The starting design is a 126-residue nanobody set against a PaRep2b domain-containing protein from an unclassified Pyrobaculum.

Target sequence: MEEGRSRSALRLVGLERDGVKVLDVKTEEKDDKLYVTLRAEVDGAAGEYKITFYREGSGARRLMFYVKGEEAVARVVKLVEVLTGERPSVAERPDGLTRIGGAGRHIDALARYEELREAIERWSNR

Starting nanobody: QVQLVESGGGLVQAGGSLRLSCAASGRSISDFDMGWFRQAPGKEREIVGAIGAVFGTTYYADSVRGRVTISRDYAQNTVYLQMNSLKPEDTAVYYCAASFVFNGLDIRRERNYDYWGQGTQVTVSS

Modelled complex:
Amino acid sequence: MEEGRSRSALRLVGLERDGVKVLDVKTEEKDDKLYVTLRAEVDGAAGEYKITFYREGSGARRLMFYVKGEEAVARVVKLVEVLTGERPSVAERPDGLTRIGGAGRHIDALARYEELREAIERWSNR
Amino acid sequence: QVQLVESGGGLVQAGGSLRLSCAASGRSISDFDMGWFRQAPGKEREIVGAIGAVFGTTYYADSVRGRVTISRDYAQNTVYLQMNSLKPEDTAVYYCAASFVFNGLDIRRERNYDYWGQGTQVTVSS
């Protein structure tokens, strides 16, 4: 049961913490995935950060980023830690990309932000 | 894989305008952050401007700010660089570049662009 009001609603747009500044967010549901793109600055580097939410064959909810280069990996790891309070997984791929991943805990942490709650809940209930 | 082909370069009088085109094939430009770079004789290649894949967030180098505009035409799968008030120092080979949509990448950094066109010459006479 959802509470009728919240005294500690989290806002994603306008967040400034530990070198992370979130300027905008868009969500898109396509097929069985949810895409969340953030316009953000991380340690002064502006960019568009795209999160892909997907399900494993088991049904487990996951999120991922694919990134290239050590600087991008560091920025995305920091972004995830700041937004969720949890470290992501980091795995190098044979193709030279790095996969940065999260699990249900990271997804649930992101769902606490007002701008993401409905999209994540809708995607989760599919 | 994406292939990029620039066109629209040529000789133009100082104060004139020119529109460069970057036709993409193989993949939709919606999958990429797109950049325009230039290299003058004897100089290092430098960014002119860039546009993010999702928000269309634009960046323009200080040397061209206010005089250039990047735009996209998804139907033609083409990115444009409109240049106005051209100066002799704008003389260079202009390159279109694409960075496959990876989260966290700084669209201002040349090293983050994986696909490049062959370039088109712009010459501005005084």
């Amino acid at each position: 049961m959802e509470e009728g009001r919240s005294r500690s609603a989290l806002r994603l747009v306008g967040l400034e913490r530990d070198g992370v500044k979130v300027l905008d967010v868009k969500t898109e549901e396509k097929d069985d995935k949810l895409y969340v793109t953030l316009r953000a600055e991380v340690d002064g580097a502006a960019g568009e950060y795209k999160i892909t939410f997907y399900r494993e064959g088991s049904g487990a909810r996951r999120l991922m980023f694919y990134v290239k280069g050590e600087e991008a990996v560091a920025r995305v790891v920091k972004l995830v830690e700041v937004l969720t309070g949890e470290r992501p997984s980091v795995a190098e791929r044979p193709d030279g990309l790095t996969r940065i991943g999260g699990a249900g805990r990271h997804i649930d942490a992101l769902a606490r932000y007002e701008e993401l709650r409905e999209a994540i809940e809708r995607w989760s209930n599919r | 894989q994406v292939q990029l082909v620039e066109s629209g370069g040529g000789l133009v009088q100082a104060g004139g305008s020119l529109r460069l085109s970057c036709a993409a094939s193989g993949r939709s430009i919606s999958d990429f952050d797109m950049g325009w770079f230039r290299q003058a004789p004897g100089k290092e290649r430098e960014i002119v401007g860039a546009i993010g894949a999702v928000f269309g967030t634009t960046y323009y180098a200080d040397s061209v700010r206010g005089r250039v505009t990047i735009s996209r035409d998804y139907a033609q799968n083409t990115v444009y660089l409109q240049m106005n008030s051209l100066k002799p120092e704008d003389t260079a080979v202009y390159y279109c570049a694409a960075s496959f949509v990876f989260n966290g990448l700084d669209i201002r950094r040349e090293r983050n662009y994986d696909y490049w066109g062959q370039g088109t010459q712009v010459t501005v006479s005084s």

All structures and binding changes here come from computational prediction, not measurement. Numbering runs sequentially along each chain, without an antibody scheme.

In the binder's CDR2 loop, Phe55 lies across target strands at Asp24 to Lys26, Thr37 to Arg39, and Glu48. In CDR3, binder Phe102 rests against target Lys68 and Leu97, while binder Asn103 meets target Tyr49, Lys50 and Phe65. Binder Arg109 and Arg111 form salt bridges with target Glu71. Each step alters the parent sequence, meaning the best binder so far.

Problem 1. In what direction, if any, would p.Gly104Phe/p.Asp106Tyr move predicted binding?

Solution. It stays about level, and the parent sequence is kept. In CDR3, position 104 trades a backbone hydrogen bond to target Arg75 for packing on target Glu48, while position 106 leaves target Ala45. The pose shifts: binder Gly56 and Thr57 gain backbone hydrogen bonds to Glu48, but binder Arg109 loses its salt bridge. Gains and losses may cancel.

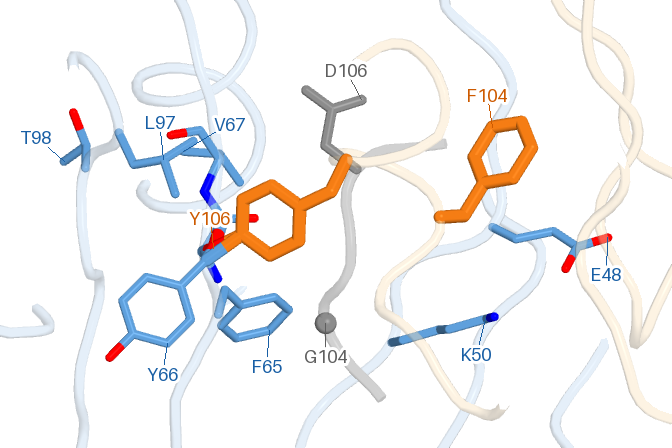
The p.Gly104Phe/p.Asp106Tyr sites, old binder overlaid on the new pose, with old side chains gray, new ones orange and target residues including Glu48 and Phe65 blue. In every panel, a dashed line is a polar contact in that particular model; the text follows the consensus of the predictions, so the two can differ.

Problem 2. Suppose p.Phe55Leu/p.Phe102His were present. Would the nanobody be predicted to bind more poorly?

Solution. No, about as well as before, so the parent stands. Leu55 keeps the ring's contacts except target Val25, suggesting that an aliphatic side chain can serve here. His102 has no lasting contact and binder Asp114 loses its salt bridge to target Lys68, while binder Ile107 gains a backbone hydrogen bond with target Ala46.

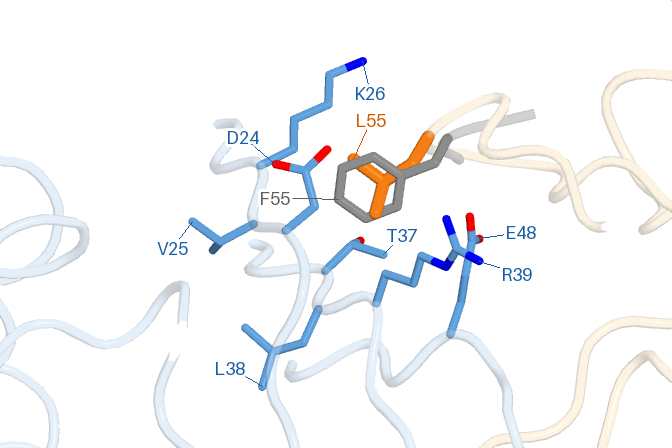
The p.Phe55Leu substitution beside target Asp24, Lys26, Arg39 and Glu48.

Problem 3. Compared with the parent sequence, does p.Gly52Asn/p.Phe55Tyr improve modelled binding?

Solution. No, it declines. In the parent, Gly52 of CDR2 grazes target Glu48 and Phe55 covers the strands. The variant cannot be placed reliably, so its contacts are unknown. The added polar groups may fit poorly, but neither substitution can be blamed alone.

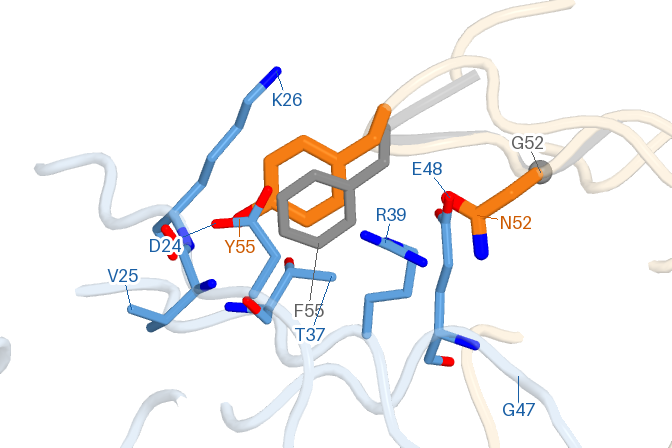
The p.Gly52Asn/p.Phe55Tyr variant laid onto the earlier pose, near target Asp24, Arg39 and Glu48.

Problem 4. Does p.Asp33His/p.Phe55Arg strengthen or weaken the predicted complex?

Solution. It weakens it greatly. His33 removes a negative charge in CDR1 near target Glu48, while Arg55 replaces the broadly packed ring with a flexible cation. No dependable pose emerges. Repulsion from target Lys26 and Arg39 is plausible, though the pair does not isolate it.

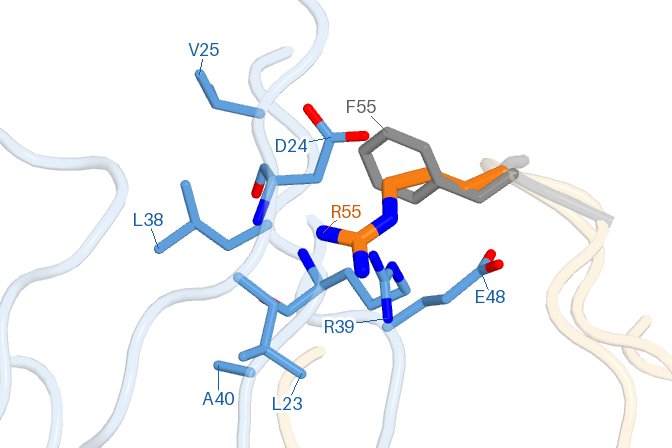
The p.Phe55Arg substitution overlaid on the earlier pose, with target Asp24, Arg39 and Glu48.

Problem 5. Which way, if any, would p.Ala53Arg move computed binding?

Solution. Neither way to any real degree, and the parent is retained. Ala53 in CDR2 only brushes target Glu48, and arginine only brushes target Glu48 and Lys50. No salt bridge forms, which may explain why an opposite charge nearby brings no benefit.

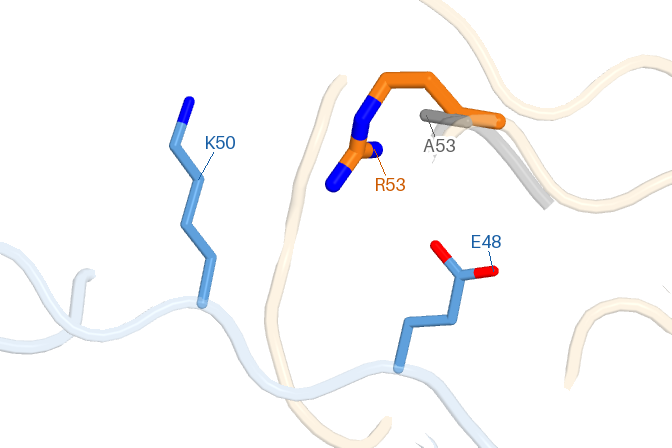
The p.Ala53Arg substitution near target Glu48 and Lys50.

Problem 6. With p.Asn103Trp present, would this be a poorer binder in the model?

Solution. Yes, a poorer one. Asn103 lies against target Tyr49, Lys50 and Phe65 and hydrogen-bonds to the Lys50 backbone. With tryptophan the binder's placement becomes uncertain. The large indole probably cannot reproduce the small amide's fit.

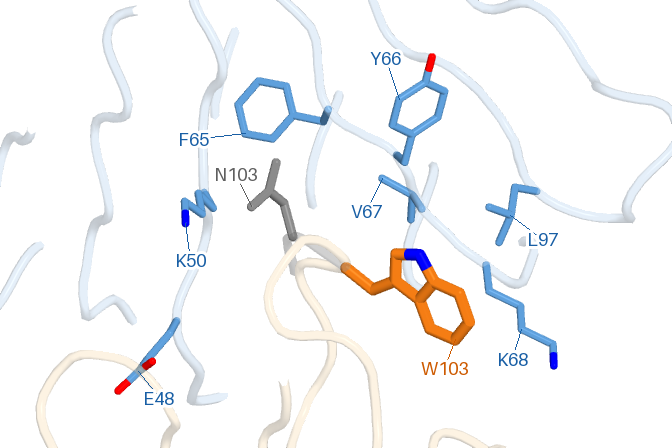
The p.Asn103Trp substitution among target Lys50, Phe65 and Tyr66.

Problem 7. Does the p.Phe55Asn/p.Asp106Arg version have better predicted binding than the parent sequence?

Solution. No, it falls sharply. The parent's Phe55 spans the strands and its Asp106 touches target Ala45, whereas the variant has no trustworthy pose. Lost hydrophobic surface at 55, reversed charge at 106, or both could be responsible.

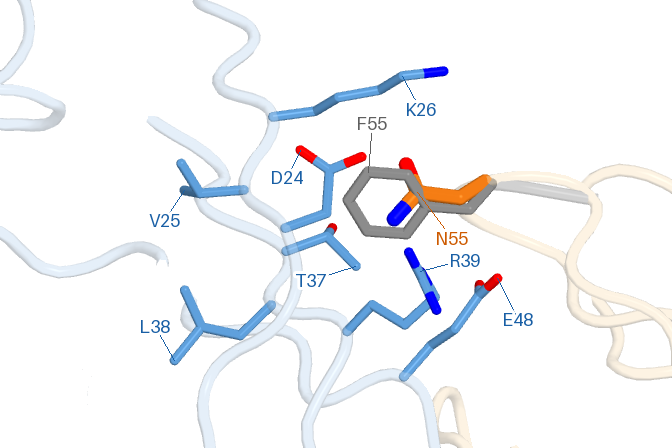
The p.Phe55Asn substitution superimposed on the earlier pose, with target Lys26, Thr37 and Arg39.

Problem 8. Is p.Val54Ile/p.Gly104Ala expected to strengthen or weaken the complex?

Solution. To weaken it. Val54 packs against target Thr37 and makes a backbone hydrogen bond to target Glu48, while Gly104 makes one to target Arg75. Each substitution adds just one carbon, yet the binding arrangement becomes unclear. Space or backbone freedom may be limited at either site.

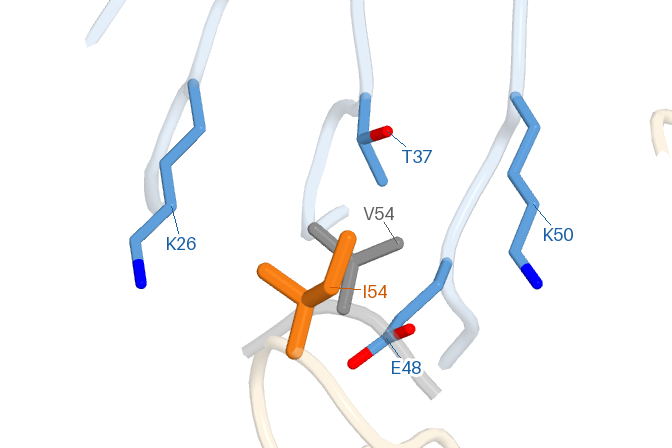
The p.Val54Ile substitution beside target Lys26, Thr37 and Glu48.

Problem 9. In what direction, if any, does p.Phe102Tyr take modelled binding?

Solution. Downward. Phe102 rests on target Lys68 and Leu97, and adding a hydroxyl leaves no convincing pose. That group may be awkward to accommodate at the ring's tip, but there are no contacts to confirm this.

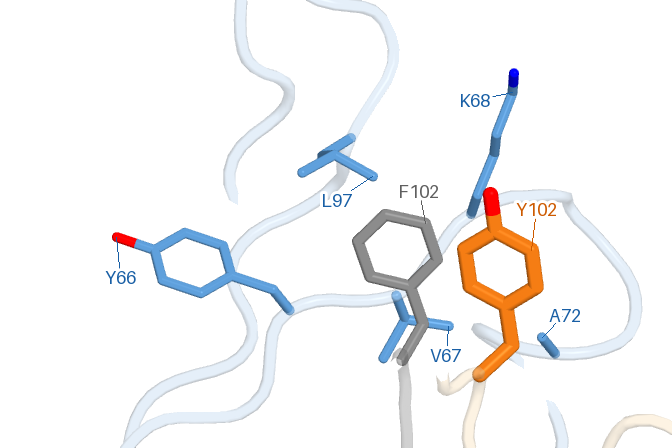
The p.Phe102Tyr substitution near target Tyr66, Lys68 and Leu97.

Problem 10. Suppose the binder carried p.Asp33His/p.Phe102Trp. Would its predicted binding be poorer?

Solution. No, better, and this becomes the parent sequence. His33 packs against target Glu48, where aspartate placed like charges together. Trp102 preserves the contacts with target Lys68 and Leu97. Relief of repulsion is a reasonable explanation, though the larger ring may contribute. His33 also appears in step 4, which hints that Arg55 is the liability there.

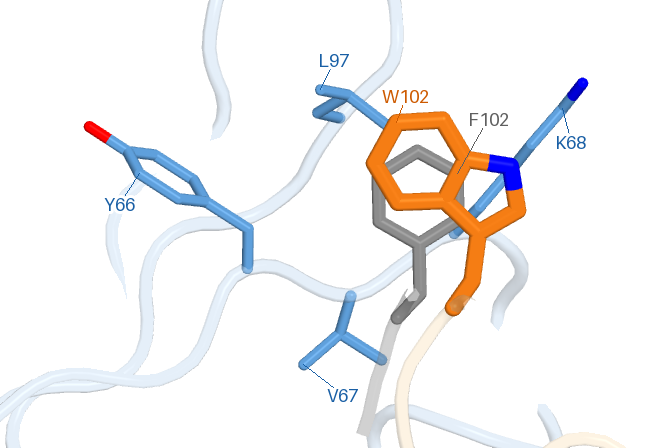
The p.Phe102Trp substitution with target Tyr66, Lys68 and Leu97.

Problem 11. Against the new parent sequence, does p.Phe55Thr/p.Arg108Phe improve computed binding?

Solution. No, it is on a par, and neither substitution is kept. Thr55 gives up most of the strand packing but adds a hydrogen bond to target Glu48. Arg108 in CDR3 skims target Gly44, and Phe108 finds no steady partner. Binder Trp102 moves from target Lys68 to Glu48 and Lys50, while binder Val101 picks up Lys68. These new contacts may offset the missing ring.

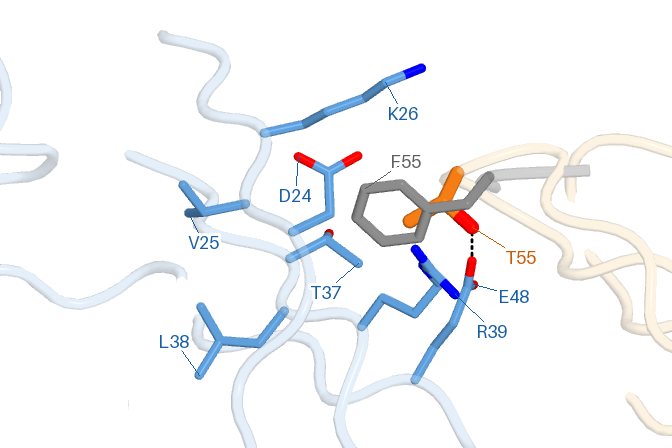
The p.Phe55Thr substitution facing target Thr37, Arg39 and Glu48.

Problem 12. Does p.Gly52Leu/p.Trp102Arg strengthen or weaken the modelled complex?

Solution. It strengthens it greatly, and both substitutions are carried forward. Leu52 packs against target Arg39 and Glu48, where glycine hardly reaches the target. Arg102 gives up target Lys68 and Leu97 and merely grazes Glu48. Binder Ile107 gains packing and a backbone hydrogen bond with target Ala46, although binder Gly104 loses a backbone bond with Glu48. Filling space at 52 and resettling CDR3 could both help, and their shares cannot be separated.

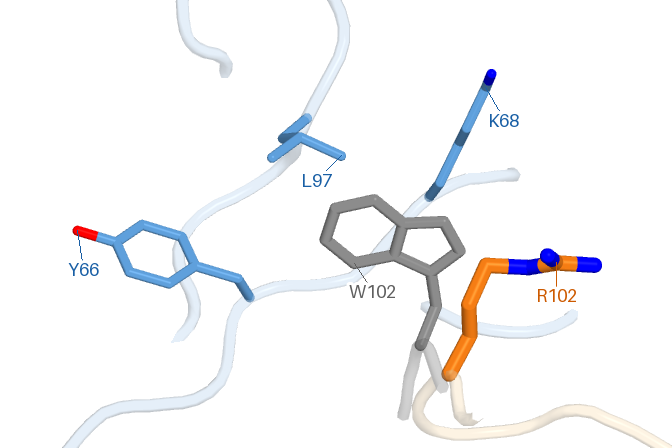
The p.Trp102Arg substitution near target Tyr66, Lys68 and Leu97.

Problem 13. Which way, if any, would p.Asn103Thr/p.Asp106His shift predicted binding?

Solution. Steeply downward. Thr103 still meets target Tyr49 and bonds to the backbones of target Lys50 and Tyr66, but it loses target Phe65. His106 lets go of target Ala45, and binder Ile107 loses its hold on target Ala46. Together the substitutions seem to loosen this stretch of CDR3.

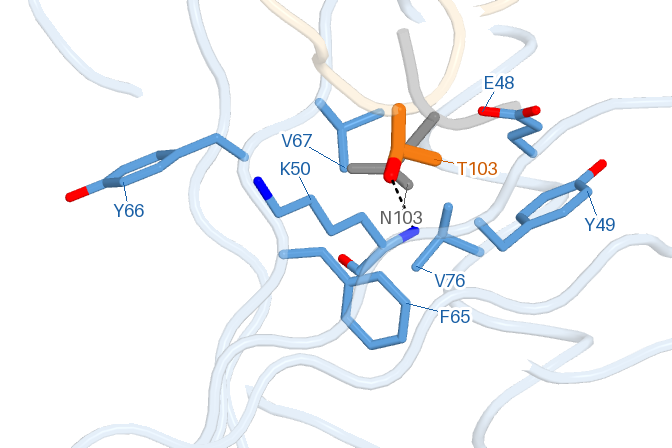
The p.Asn103Thr substitution among target Tyr49, Lys50, Phe65 and Tyr66.

Problem 14. Given p.Gly104Val/p.Asp106Trp, would a poorer binder be expected?

Solution. Yes, a poorer one. Val104 exchanges the backbone bond to target Arg75 for packing on target Tyr49, Phe65, Val67 and Val76. Trp106 keeps target Ala45 and reaches the target helix at Glu71, Ala72 and Arg75. However, the pose shifts: binder Leu52 loses its packing on target Arg39, binder Thr57 its hydrogen bond there, and binder Asn103 its bond to target Lys50. The added packing apparently fails to repay these losses.

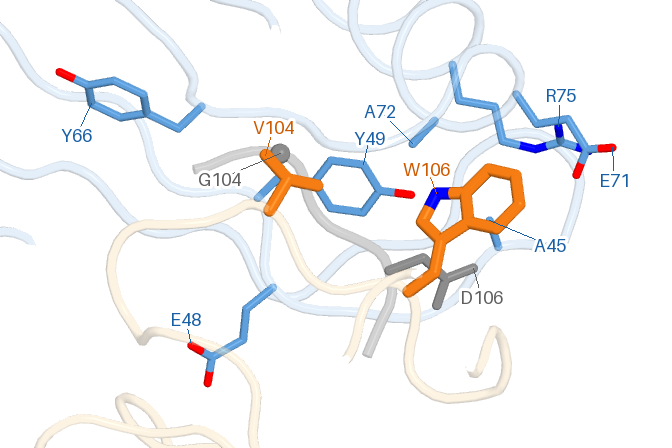
The p.Gly104Val/p.Asp106Trp sites, old binder overlaid on the new pose, with target Ala45, Tyr49, Glu71 and Arg75.

Problem 15. Relative to the parent sequence, does p.Phe55Gly improve predicted binding?

Solution. No, it declines severely. Glycine removes the side chain that covers the target strands, and no reliable placement remains. Since leucine and threonine are tolerated in earlier pairs, the need seems to be for a suitable side chain, not necessarily a ring. Glycine may also make the loop too flexible.

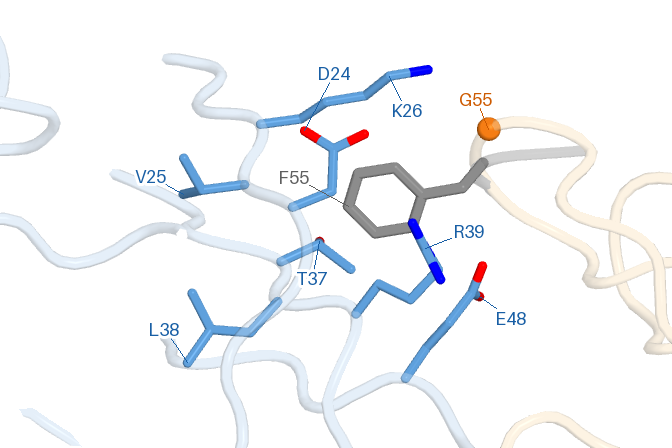
The p.Phe55Gly variant laid onto the earlier pose, with target Asp24, Lys26, Arg39 and Glu48.

Problem 16. Does p.Val54Leu strengthen or weaken the computed complex?

Solution. It weakens it. Leucine, like valine, packs against target Thr37 and Glu48 and makes backbone hydrogen bonds to target Lys26 and Glu48. The contacts do not explain the difference.

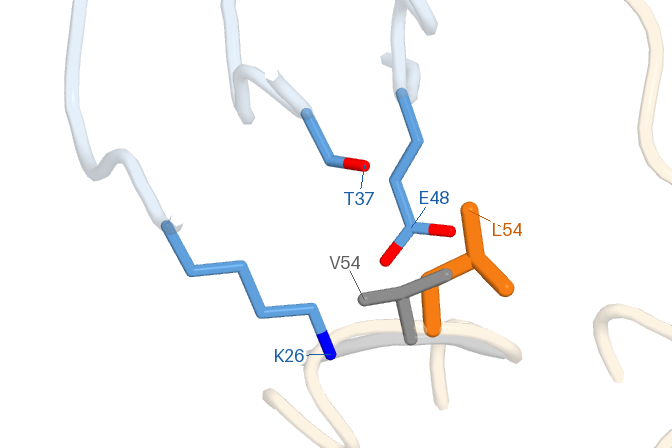
The p.Val54Leu substitution beside target Lys26, Thr37 and Glu48.

Problem 17. In what direction, if any, would p.Leu105Gln move modelled binding?

Solution. Upward, and Gln105 joins the parent sequence. Both side chains at this CDR3 position only skim target Ala45, Ala46, Gly47 and Arg75, so the contacts offer no explanation. A polar amide may simply suit a lightly engaged position better.

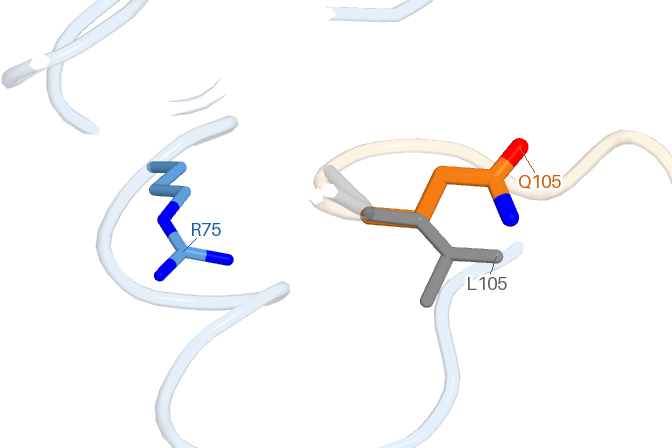
The p.Leu105Gln substitution near target Arg75.

Problem 18. Suppose p.Leu52Lys/p.Tyr59Phe were present. Would the prediction be for a poorer binder?

Solution. Yes, a far poorer one, so the parent is kept. Leu52 packs against target Glu48, while Tyr59 in CDR2 hydrogen-bonds to target Arg39 and rests on target Ala46. The variant cannot be positioned with confidence. Phenylalanine lacks the bonding hydroxyl and lysine may bring positive charge near Arg39, so either could be costly.

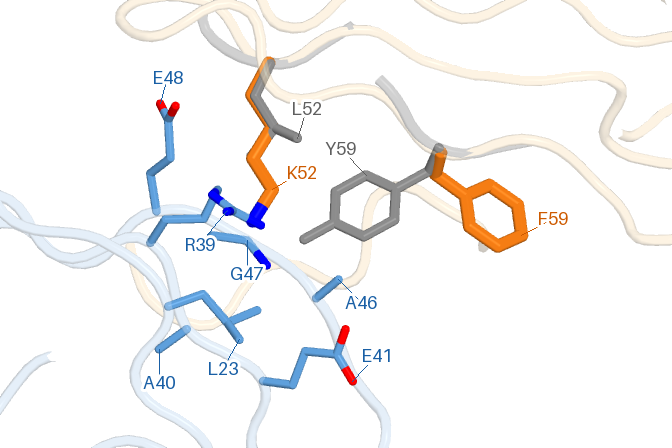
The p.Leu52Lys/p.Tyr59Phe variant overlaid on the earlier pose, with target Arg39, Ala46 and Glu48.

The best design is that of step 17, carrying p.Asp33His/p.Gly52Leu/p.Phe102Arg/p.Leu105Gln relative to the start. Its predicted binding is far better, and its interface is modelled with confidence.

Final nanobody: QVQLVESGGGLVQAGGSLRLSCAASGRSISDFHMGWFRQAPGKEREIVGAILAVFGTTYYADSVRGRVTISRDYAQNTVYLQMNSLKPEDTAVYYCAASFVRNGQDIRRERNYDYWGQGTQVTVSS

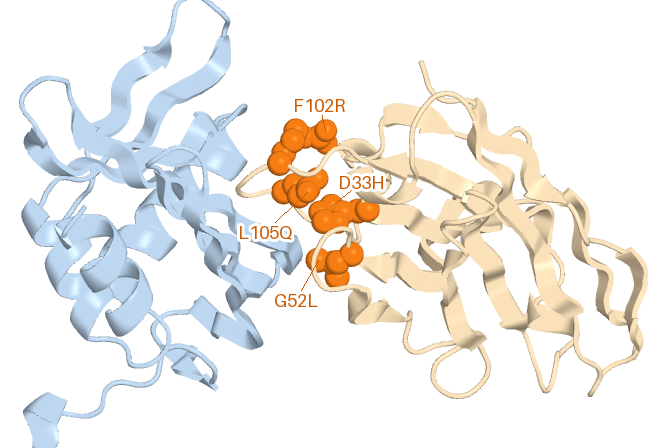
The whole final complex, with the target pale blue, the binder pale orange and side chains that differ from the start as orange spheres.

The predictions favor a binder that surrounds target Glu48 with largely uncharged packing side chains: His33, Leu52, Val54 and Phe55. Binder Phe55 also covers the neighboring strands, with leucine and threonine tolerated in paired substitutions. Binder Thr57 and Tyr59, both bearing hydroxyls, hydrogen-bond to target Arg39.

In the binder's CDR3, they favor a compact Asn103 bonded to the target backbone, glycine at 104, polar Gln105, and Asp106 and Ile107 against target Ala45 and Ala46. Binder Arg108 and Arg111 add salt bridges to target Glu41 and Glu71, respectively. Binder position 102 need not be aromatic.

The clearest things to avoid in the binder are glycine at 55, leucine at 54, tyrosine at 102 and tryptophan at 103. Paired substitutions also caution against positive charge at 52 or 55, and against extra bulk at 104 and 106 that gains contacts by displacing established ones.